Varying a minibinder against a PadR family regulator

The target was a PadR family transcriptional regulator from Bacteroidota, and the sequence used may represent just one domain of it. Its binding site was made mostly of helices, with contributions from nearby loops and strands, and mixed hydrophobic side chains with polar and charged ones.

The target sequence: MTEEEIISWIFLSIALASQTEPANIQEISNIADGINHAIPNHKELQTSISWLSKQLLISKFEKKYQLTDLGKLEYEKASKSTNILFGIWKNLELRIENINKNN

The starting binder, 94 residues long: DSFFDEPTEFSEDFQDYYLDLLDRALEEAGDLSPGTFLRVRREQLARSFGLFFGKPPSEMSGEELEEAERFVRIMTEAYERRYRELLRERARRQ

Folding the sequences together gives this model.
Amino acid sequence: MTEEEIISWIFLSIALASQTEPANIQEISNIADGINHAIPNHKELQTSISWLSKQLLISKFEKKYQLTDLGKLEYEKASKSTNILFGIWKNLELRIENINKNN
Amino acid sequence: DSFFDEPTEFSEDFQDYYLDLLDRALEEAGDLSPGTFLRVRREQLARSFGLFFGKPPSEMSGEELEEAERFVRIMTEAYERRYRELLRERARRQ
């Protein structure tokens, strides 16, 4: 997987895990496993969370994570054209690539 | 400038994640006997080791093995502490 594909995978997982309340890493990992049929390793989780936090797309409170308002906007943009998880994931990948190019 | 060049960090929220894995495995076992704990601890230590390092000790350099030894020591102590907490909680409810 590319770095952007990994980051978008973890972002989608956070978005889904934190819909009703902020999510801990176990809840995020469980959703990620459901999406990709693979448990994310420590580096995949740590690096993705770090990058997403630096971009202000997610926030952390008491060891739990949720989307910021900016993160919710990006998720909404990625899900506008499709409600299929694979499609949302690939749209997020493109958006993250664009953010990274502009940095 | 790879996103994944950052050093792996063992933060408190990731330590809690590995402890949550232990909790679920002990819950599935349905038994807090010392024998069951030792078996589950061994299995969960191997699991968390694989998640953290991504390779077995046989593939590690001397420097990586030093880090691995520290990880094992820290996690073994954390698992022991969590087990004692679970035993105390069970005793209060009985």

All structures here were computed, and every gain or loss reflects a prediction about the interface rather than a measured affinity.

In the starting model, the binder's N-terminal loop ran from target Glu3 and Trp51 across to His42 and Gln46. The binder's first helix faced target Ile25, His42, Lys60 and Lys63, while Leu51 and Phe52 of its second helix also met target His42. Each step introduced one or two mutations into the incumbent, the best design so far, and they were carried forward only if the variant outranked it.

The first step, Y18W, was predicted to diminish binding sharply. Tyr18, on the binder's first helix, had rested against target His42 and hydrogen-bonded to it. With tryptophan there, the binder could not be placed reliably. The larger ring, which lacks tyrosine's hydroxyl, may have been unable to reproduce that pairing.

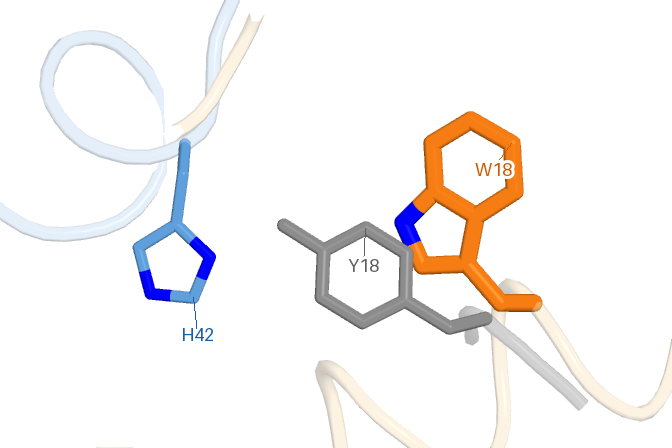
Y18W beside target His42, with the variant laid onto the earlier pose, the old side chain in gray, the new in orange and the target in blue. Dashes in these pictures mark polar contacts in a single prediction; the text goes by what most predictions agree on, which may be fewer bonds.

Y18F, the second step, brought a large predicted loss and left the binding mode uncertain. Phenylalanine keeps tyrosine's ring and drops only the hydroxyl, so this comparison suggested that the hydrogen bond to target His42 mattered, and that ring packing alone was not enough.

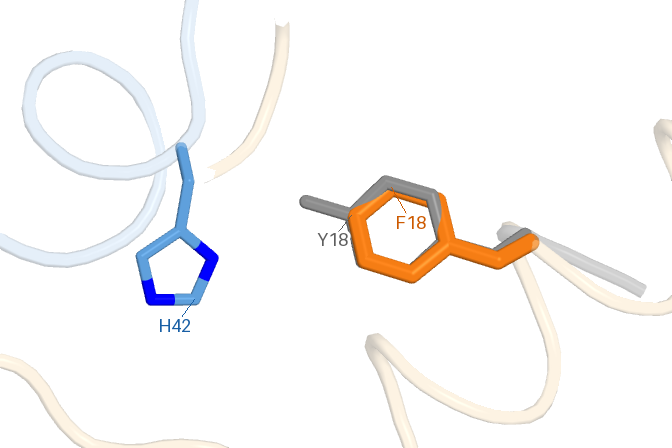
Y18F shown with target His42.

Step three combined D13F/R24M, and predicted binding stayed about level. On the binder's first helix, Asp13 had formed a salt bridge with target Lys60 and a hydrogen bond with Tyr65. Phenylalanine gave those up but still lay against target Ile25 and Lys63. Binder Arg24 had only grazed target Gln26, and methionine found no lasting partner. The pose shifted, with binder Phe52 gaining a backbone hydrogen bond to target Lys43 as binder Phe4 lost its own. Such exchanges may have cancelled out, and the starting design remained the incumbent.

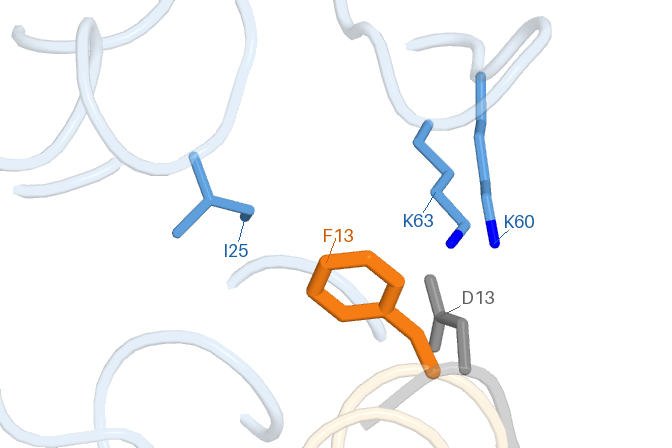
D13F near target Ile25, Lys60 and Lys63, with the old binder laid onto the new pose.

Next came Y18A, a steep predicted loss. Alanine removed both the ring and the hydroxyl that had engaged target His42, and no dependable pose emerged. A methyl group was presumably too short to reach the histidine.

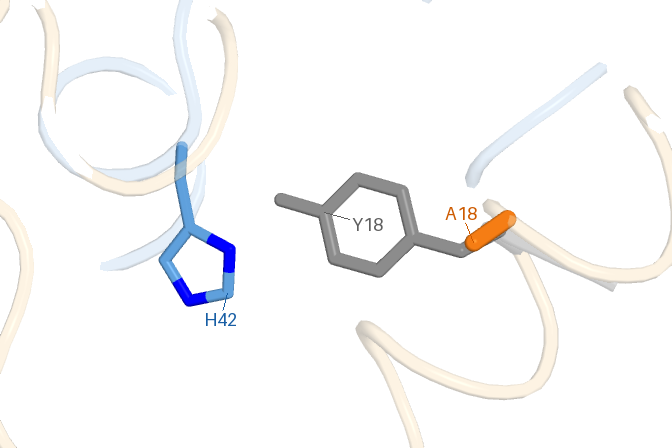
Y18A and target His42, with the variant overlaid on the earlier pose.

In step five, D20H was predicted to diminish binding. This position on the binder's first helix only brushed target Asn24 and Gln26, whether it held aspartate or histidine. The mutation removed a negative charge and added a ring, but the contacts did not explain the loss.

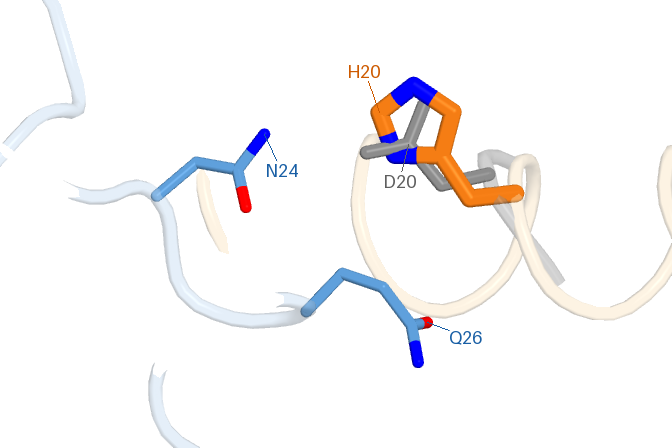
D20H alongside target Asn24 and Gln26.

The pair S2K/F14S produced a large predicted loss in step six. Binder Ser2 had hydrogen-bonded to target Glu3, while Phe14, on the first helix, had nestled among target Ile25, His42, Leu45 and Gln46. The variant had no trustworthy pose. Replacing a well-packed ring with a small polar serine seemed the likelier cause, although the two mutations were not tested separately.

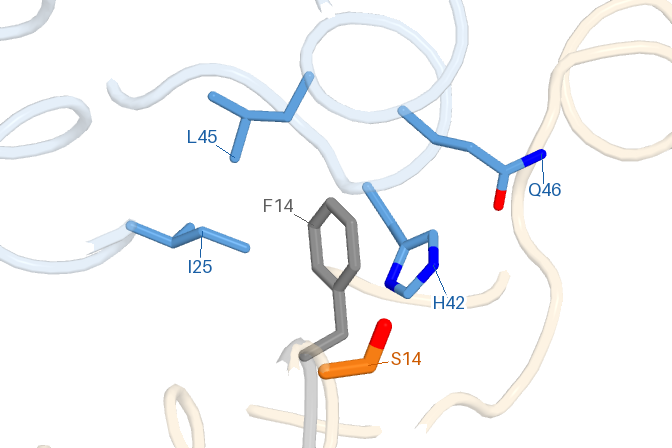
F14S among target Ile25, His42, Leu45 and Gln46, with the variant laid onto the earlier pose.

Step seven made F14Y alone, for a predicted loss. Tyrosine retained the ring that had met target Ile25 and Leu45, yet the binder's placement became uncertain. A hydroxyl needs both room and a polar partner, and this partly hydrophobic patch may have offered neither.

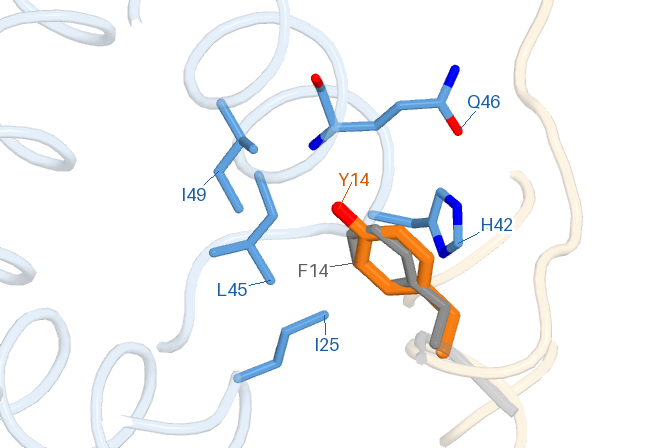
F14Y with target Ile25, His42, Leu45, Gln46 and Ile49.

F3L, the eighth step, was predicted to boost binding. In the binder's N-terminal loop, Phe3 had touched target Glu3, Glu4, Ile7, Trp51 and Asn100. Leucine kept only the packing against Glu3 and Trp51, along with the backbone hydrogen bond to Glu3. Nearby, however, binder Phe4 now reached target Ile7, and binder Thr8 reached target Lys43. The smaller hydrophobic side chain may have let the loop settle better as a whole. This variant became the incumbent.

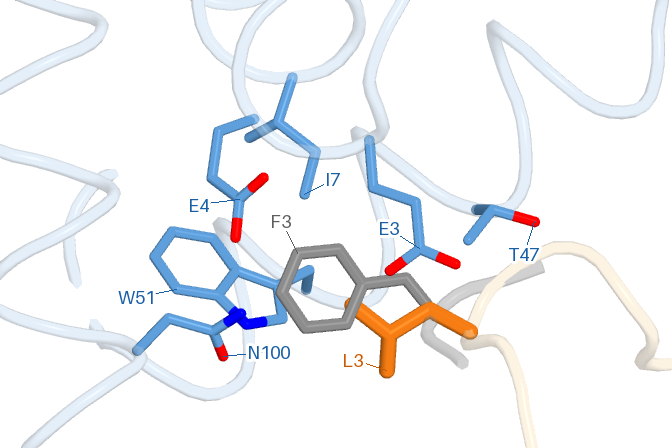
F3L with target Glu3, Glu4, Ile7, Thr47, Trp51 and Asn100.

With R47Y in step nine, predicted binding hardly changed. Arginine and tyrosine alike, on the binder's second helix, merely skimmed target Ile39, so the ring apparently found little to work with. Binder Thr8 lost its contact with target Lys43 at no evident cost. The mutation was not kept.

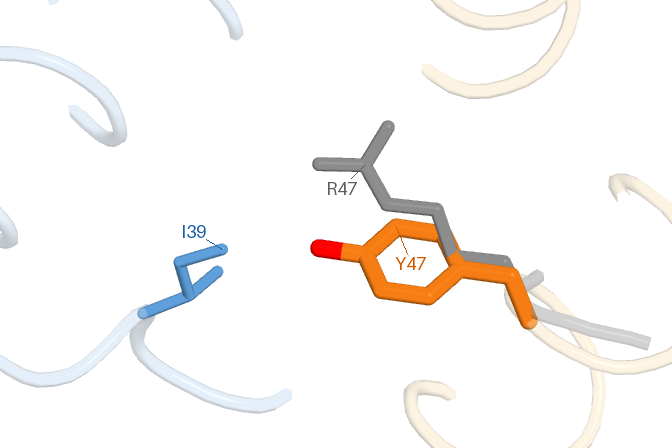
R47Y next to target Ile39.

Step ten, Y17A/L51M, was predicted to diminish binding greatly. Tyr17 on the binder's first helix had covered target Ile25, Gln26 and Ser29 and hydrogen-bonded to that serine, while binder Leu51 had joined target His42 backbone to backbone. The variant could not be positioned with confidence. Methionine can in principle make the same backbone bond, which made the missing tyrosine the more plausible cause, though an unproven one.

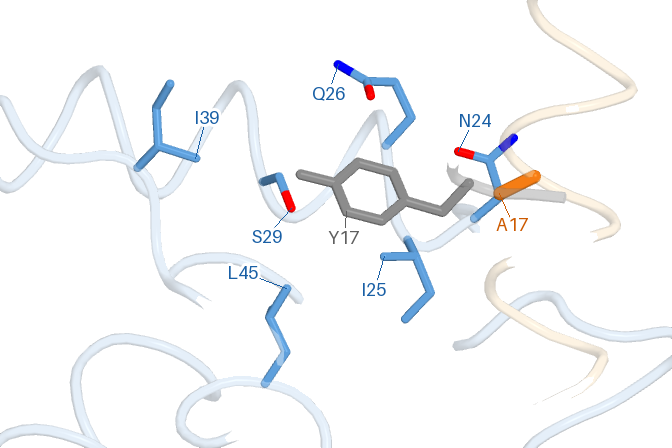
Y17A with target Asn24, Ile25, Gln26, Ser29, Ile39 and Leu45.

Y18L followed in step eleven and gave a heavy predicted loss, with no reliable pose. Leucine offered target His42 hydrophobic bulk, but neither a flat ring nor a hydrogen-bonding group. Simply filling the space appeared to be insufficient.

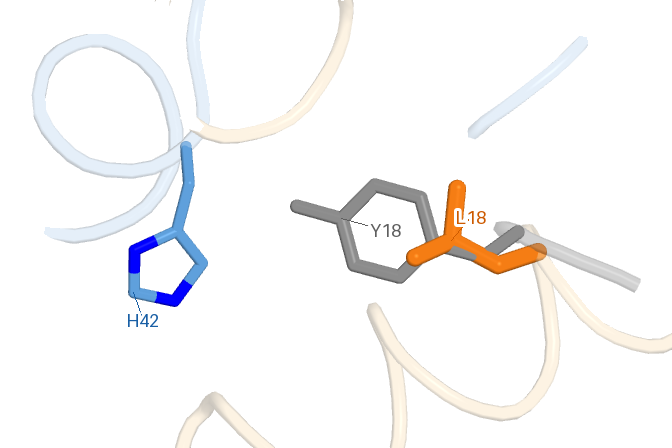
Y18L beside target His42.

In step twelve, D1S/E9V yielded a predicted gain. Binder position 1 had no persistent contact before or after. Further along the loop, valine preserved glutamate's backbone hydrogen bonds to target His42 and Gln46, as well as its packing against Gln46. The contacts therefore left the gain unexplained. Removing negative charge may have helped, or branched valine may have favored an extended backbone, but neither mutation could be credited alone. Both joined F3L in the incumbent.

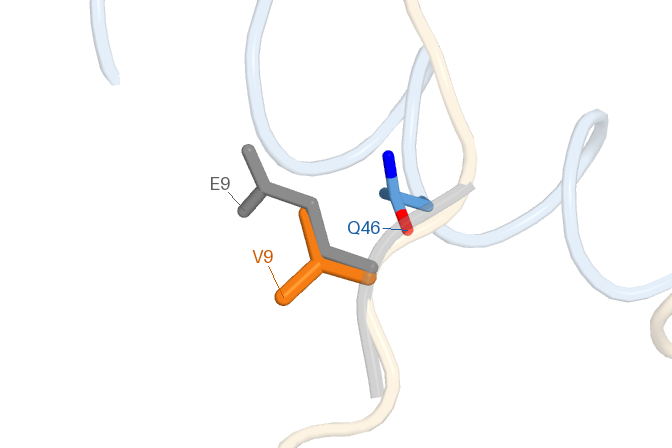
E9V next to target Gln46.

For T8Q/D13W, step thirteen, the result was a large predicted loss. Thr8 in the binder's loop had leaned on target His42 and Lys43, and binder Asp13 had made its polar links to target Lys60 and Tyr65. No convincing pose remained. Since the earlier variant with phenylalanine at position 13 had lost those links without a net penalty, their removal seemed an incomplete explanation. Tryptophan's bulk, the longer glutamine, or both may have been responsible.

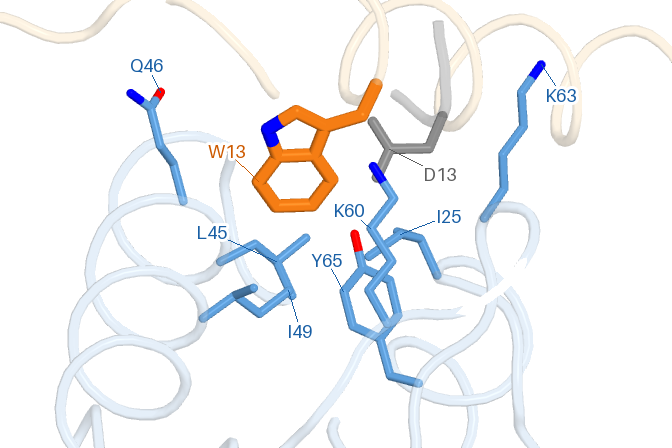
D13W with target residues including Ile25, Lys60, Lys63 and Tyr65.

Step fourteen, F10L, was predicted to boost binding strongly. Neither phenylalanine nor leucine at this binder loop position made sustained contact with the target, and neighboring Val9 even lost its packing against target Gln46. The contacts did not account for the gain. One possibility was that leucine fitted better within the binder, where the loop led into the first helix. F10L was carried forward with D1S/F3L/E9V.

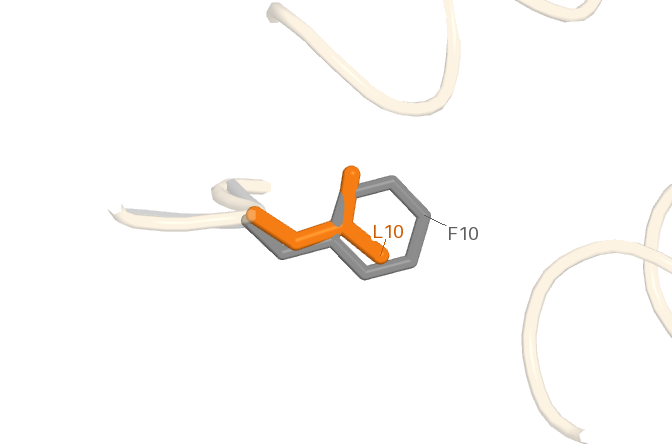
F10L in the binder's loop, with no target residue close enough to be drawn.

Y18N, in step fifteen, led to a large predicted loss. Asparagine can form hydrogen bonds, but it is much shorter than tyrosine and held on to neither His42 nor any other target residue. The binder shifted, its Thr8 leaving target His42 and its Ser11 replacing Pro7 as a backbone partner of target Gln46. Taken with the other substitutions here, this suggested that the site needed tyrosine's ring, reach and hydroxyl together.

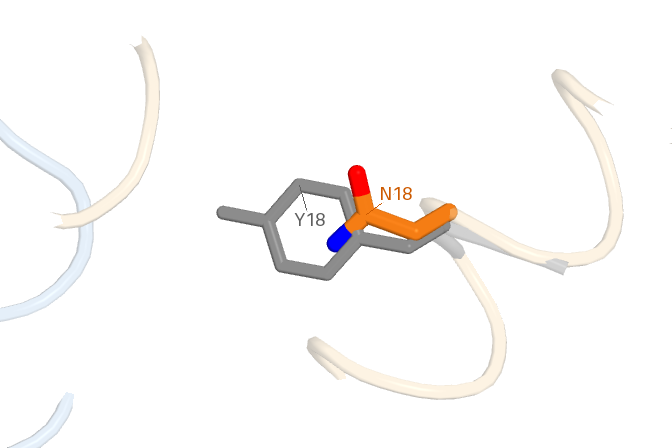
Y18N with the old binder laid onto the new pose and no target residue near enough to draw.

The sixteenth step, D13E/Y17E, was predicted to diminish binding severely. Binder Glu13 kept the salt bridge to target Lys60 and the hydrogen bond to Tyr65, but no longer met Ile25. Binder Glu17 lost tyrosine's contacts with target Ile25, Gln26 and Ser29 and only grazed His42. As the pose moved, the binder's Phe4 and Pro7 lost their backbone hydrogen bonds to the target. Uncovering hydrophobic Ile25 may have been costly, and both mutations had a part in that change.

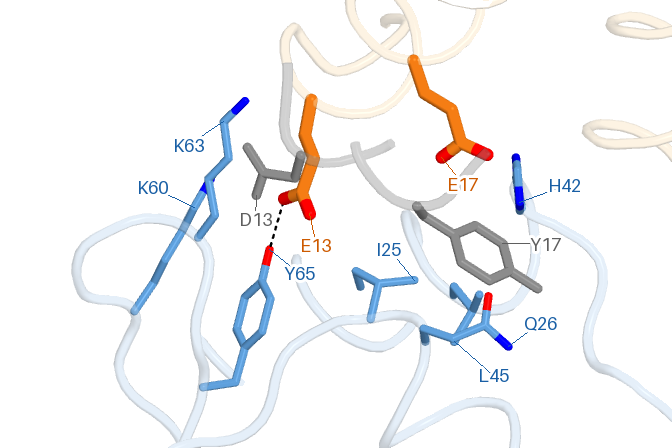
D13E/Y17E with target Ile25, Gln26, His42, Leu45, Lys60, Lys63 and Tyr65.

R24K left predicted binding essentially unchanged in step seventeen. In the incumbent, Arg24 on the first helix now hydrogen-bonded to target Asn30. Lysine kept the positive charge but lost that bond, making only glancing contact with target Gln26. The bond appeared to contribute little, and the incumbent stayed.

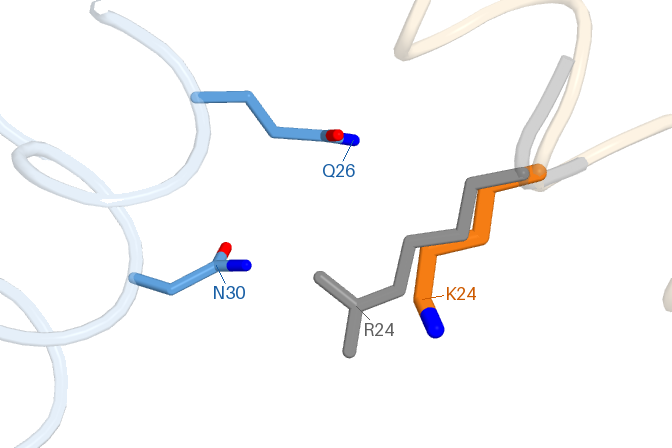
R24K near target Gln26 and Asn30.

Step eighteen introduced D5A and gave a predicted loss. Asp5 in the binder's loop had only lightly touched target Lys43, and alanine made no stable contact. Attraction between the opposite charges, or an effect of aspartate on the loop's shape, might have mattered, but so faint a contact could not settle the question.

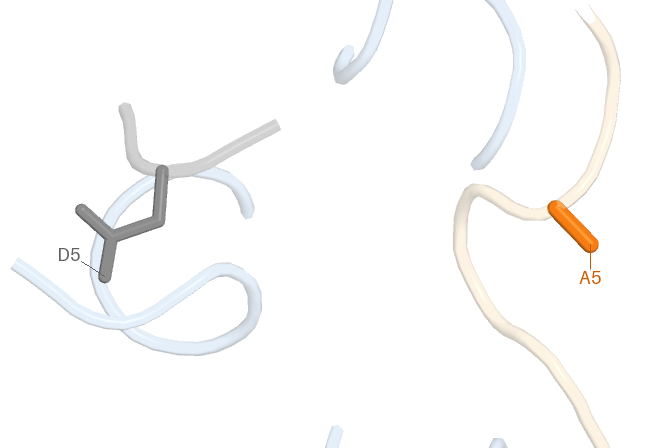
D5A with the old binder overlaid on the new pose and no target residue within drawing range.

The best design overall was the incumbent from step fourteen, carrying D1S/F3L/E9V/F10L. It showed a large predicted gain over the start, and its interface was modelled with confidence.

Its sequence: SSLFDEPTVLSEDFQDYYLDLLDRALEEAGDLSPGTFLRVRREQLARSFGLFFGKPPSEMSGEELEEAERFVRIMTEAYERRYRELLRERARRQ

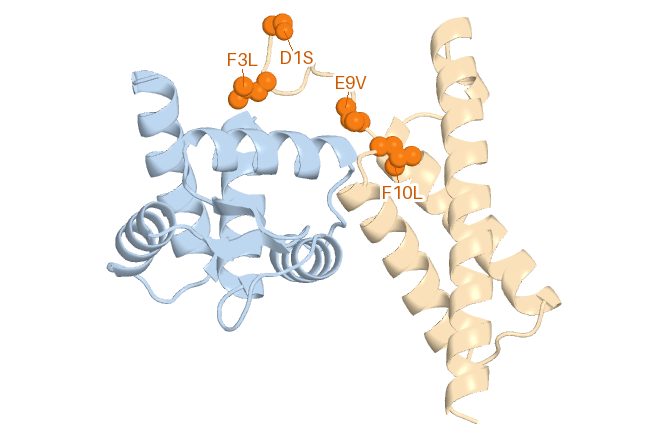
The whole final complex, with the target in pale blue, the binder in pale orange and the side chains of D1S/F3L/E9V/F10L as orange spheres.

For this target, the predictions favored a binder that surrounded His42 and covered the neighboring Ile25 surface with aromatic side chains. The clearest preference was for tyrosine at binder position 18, where larger, smaller and hydroxyl-free replacements all brought large predicted losses. Position 14 favored phenylalanine without an added hydroxyl. Position 17 appeared to want a tyrosine reaching target Ser29, although that evidence came only from paired mutations. Binder Asp13 suited target Lys60 and Tyr65, but was replaceable in one paired variant.

Along the binder's loop, the predictions favored leucine over phenylalanine at positions 3 and 10, and Ser1 with Val9 over the acidic pair. The best model also kept binder Phe4 against the target's helices, and backbone hydrogen bonds from binder Pro7, Val9 and Leu51 to the region of target His42 and Gln46. Binder positions 24 and 47 tolerated the substitutions tried, whereas Asp5 and Asp20 were better retained despite their modest contacts. Above all, the predictions argued against disturbing the binder's Phe14, Tyr17 and Tyr18, or assuming that a bigger side chain would fit better.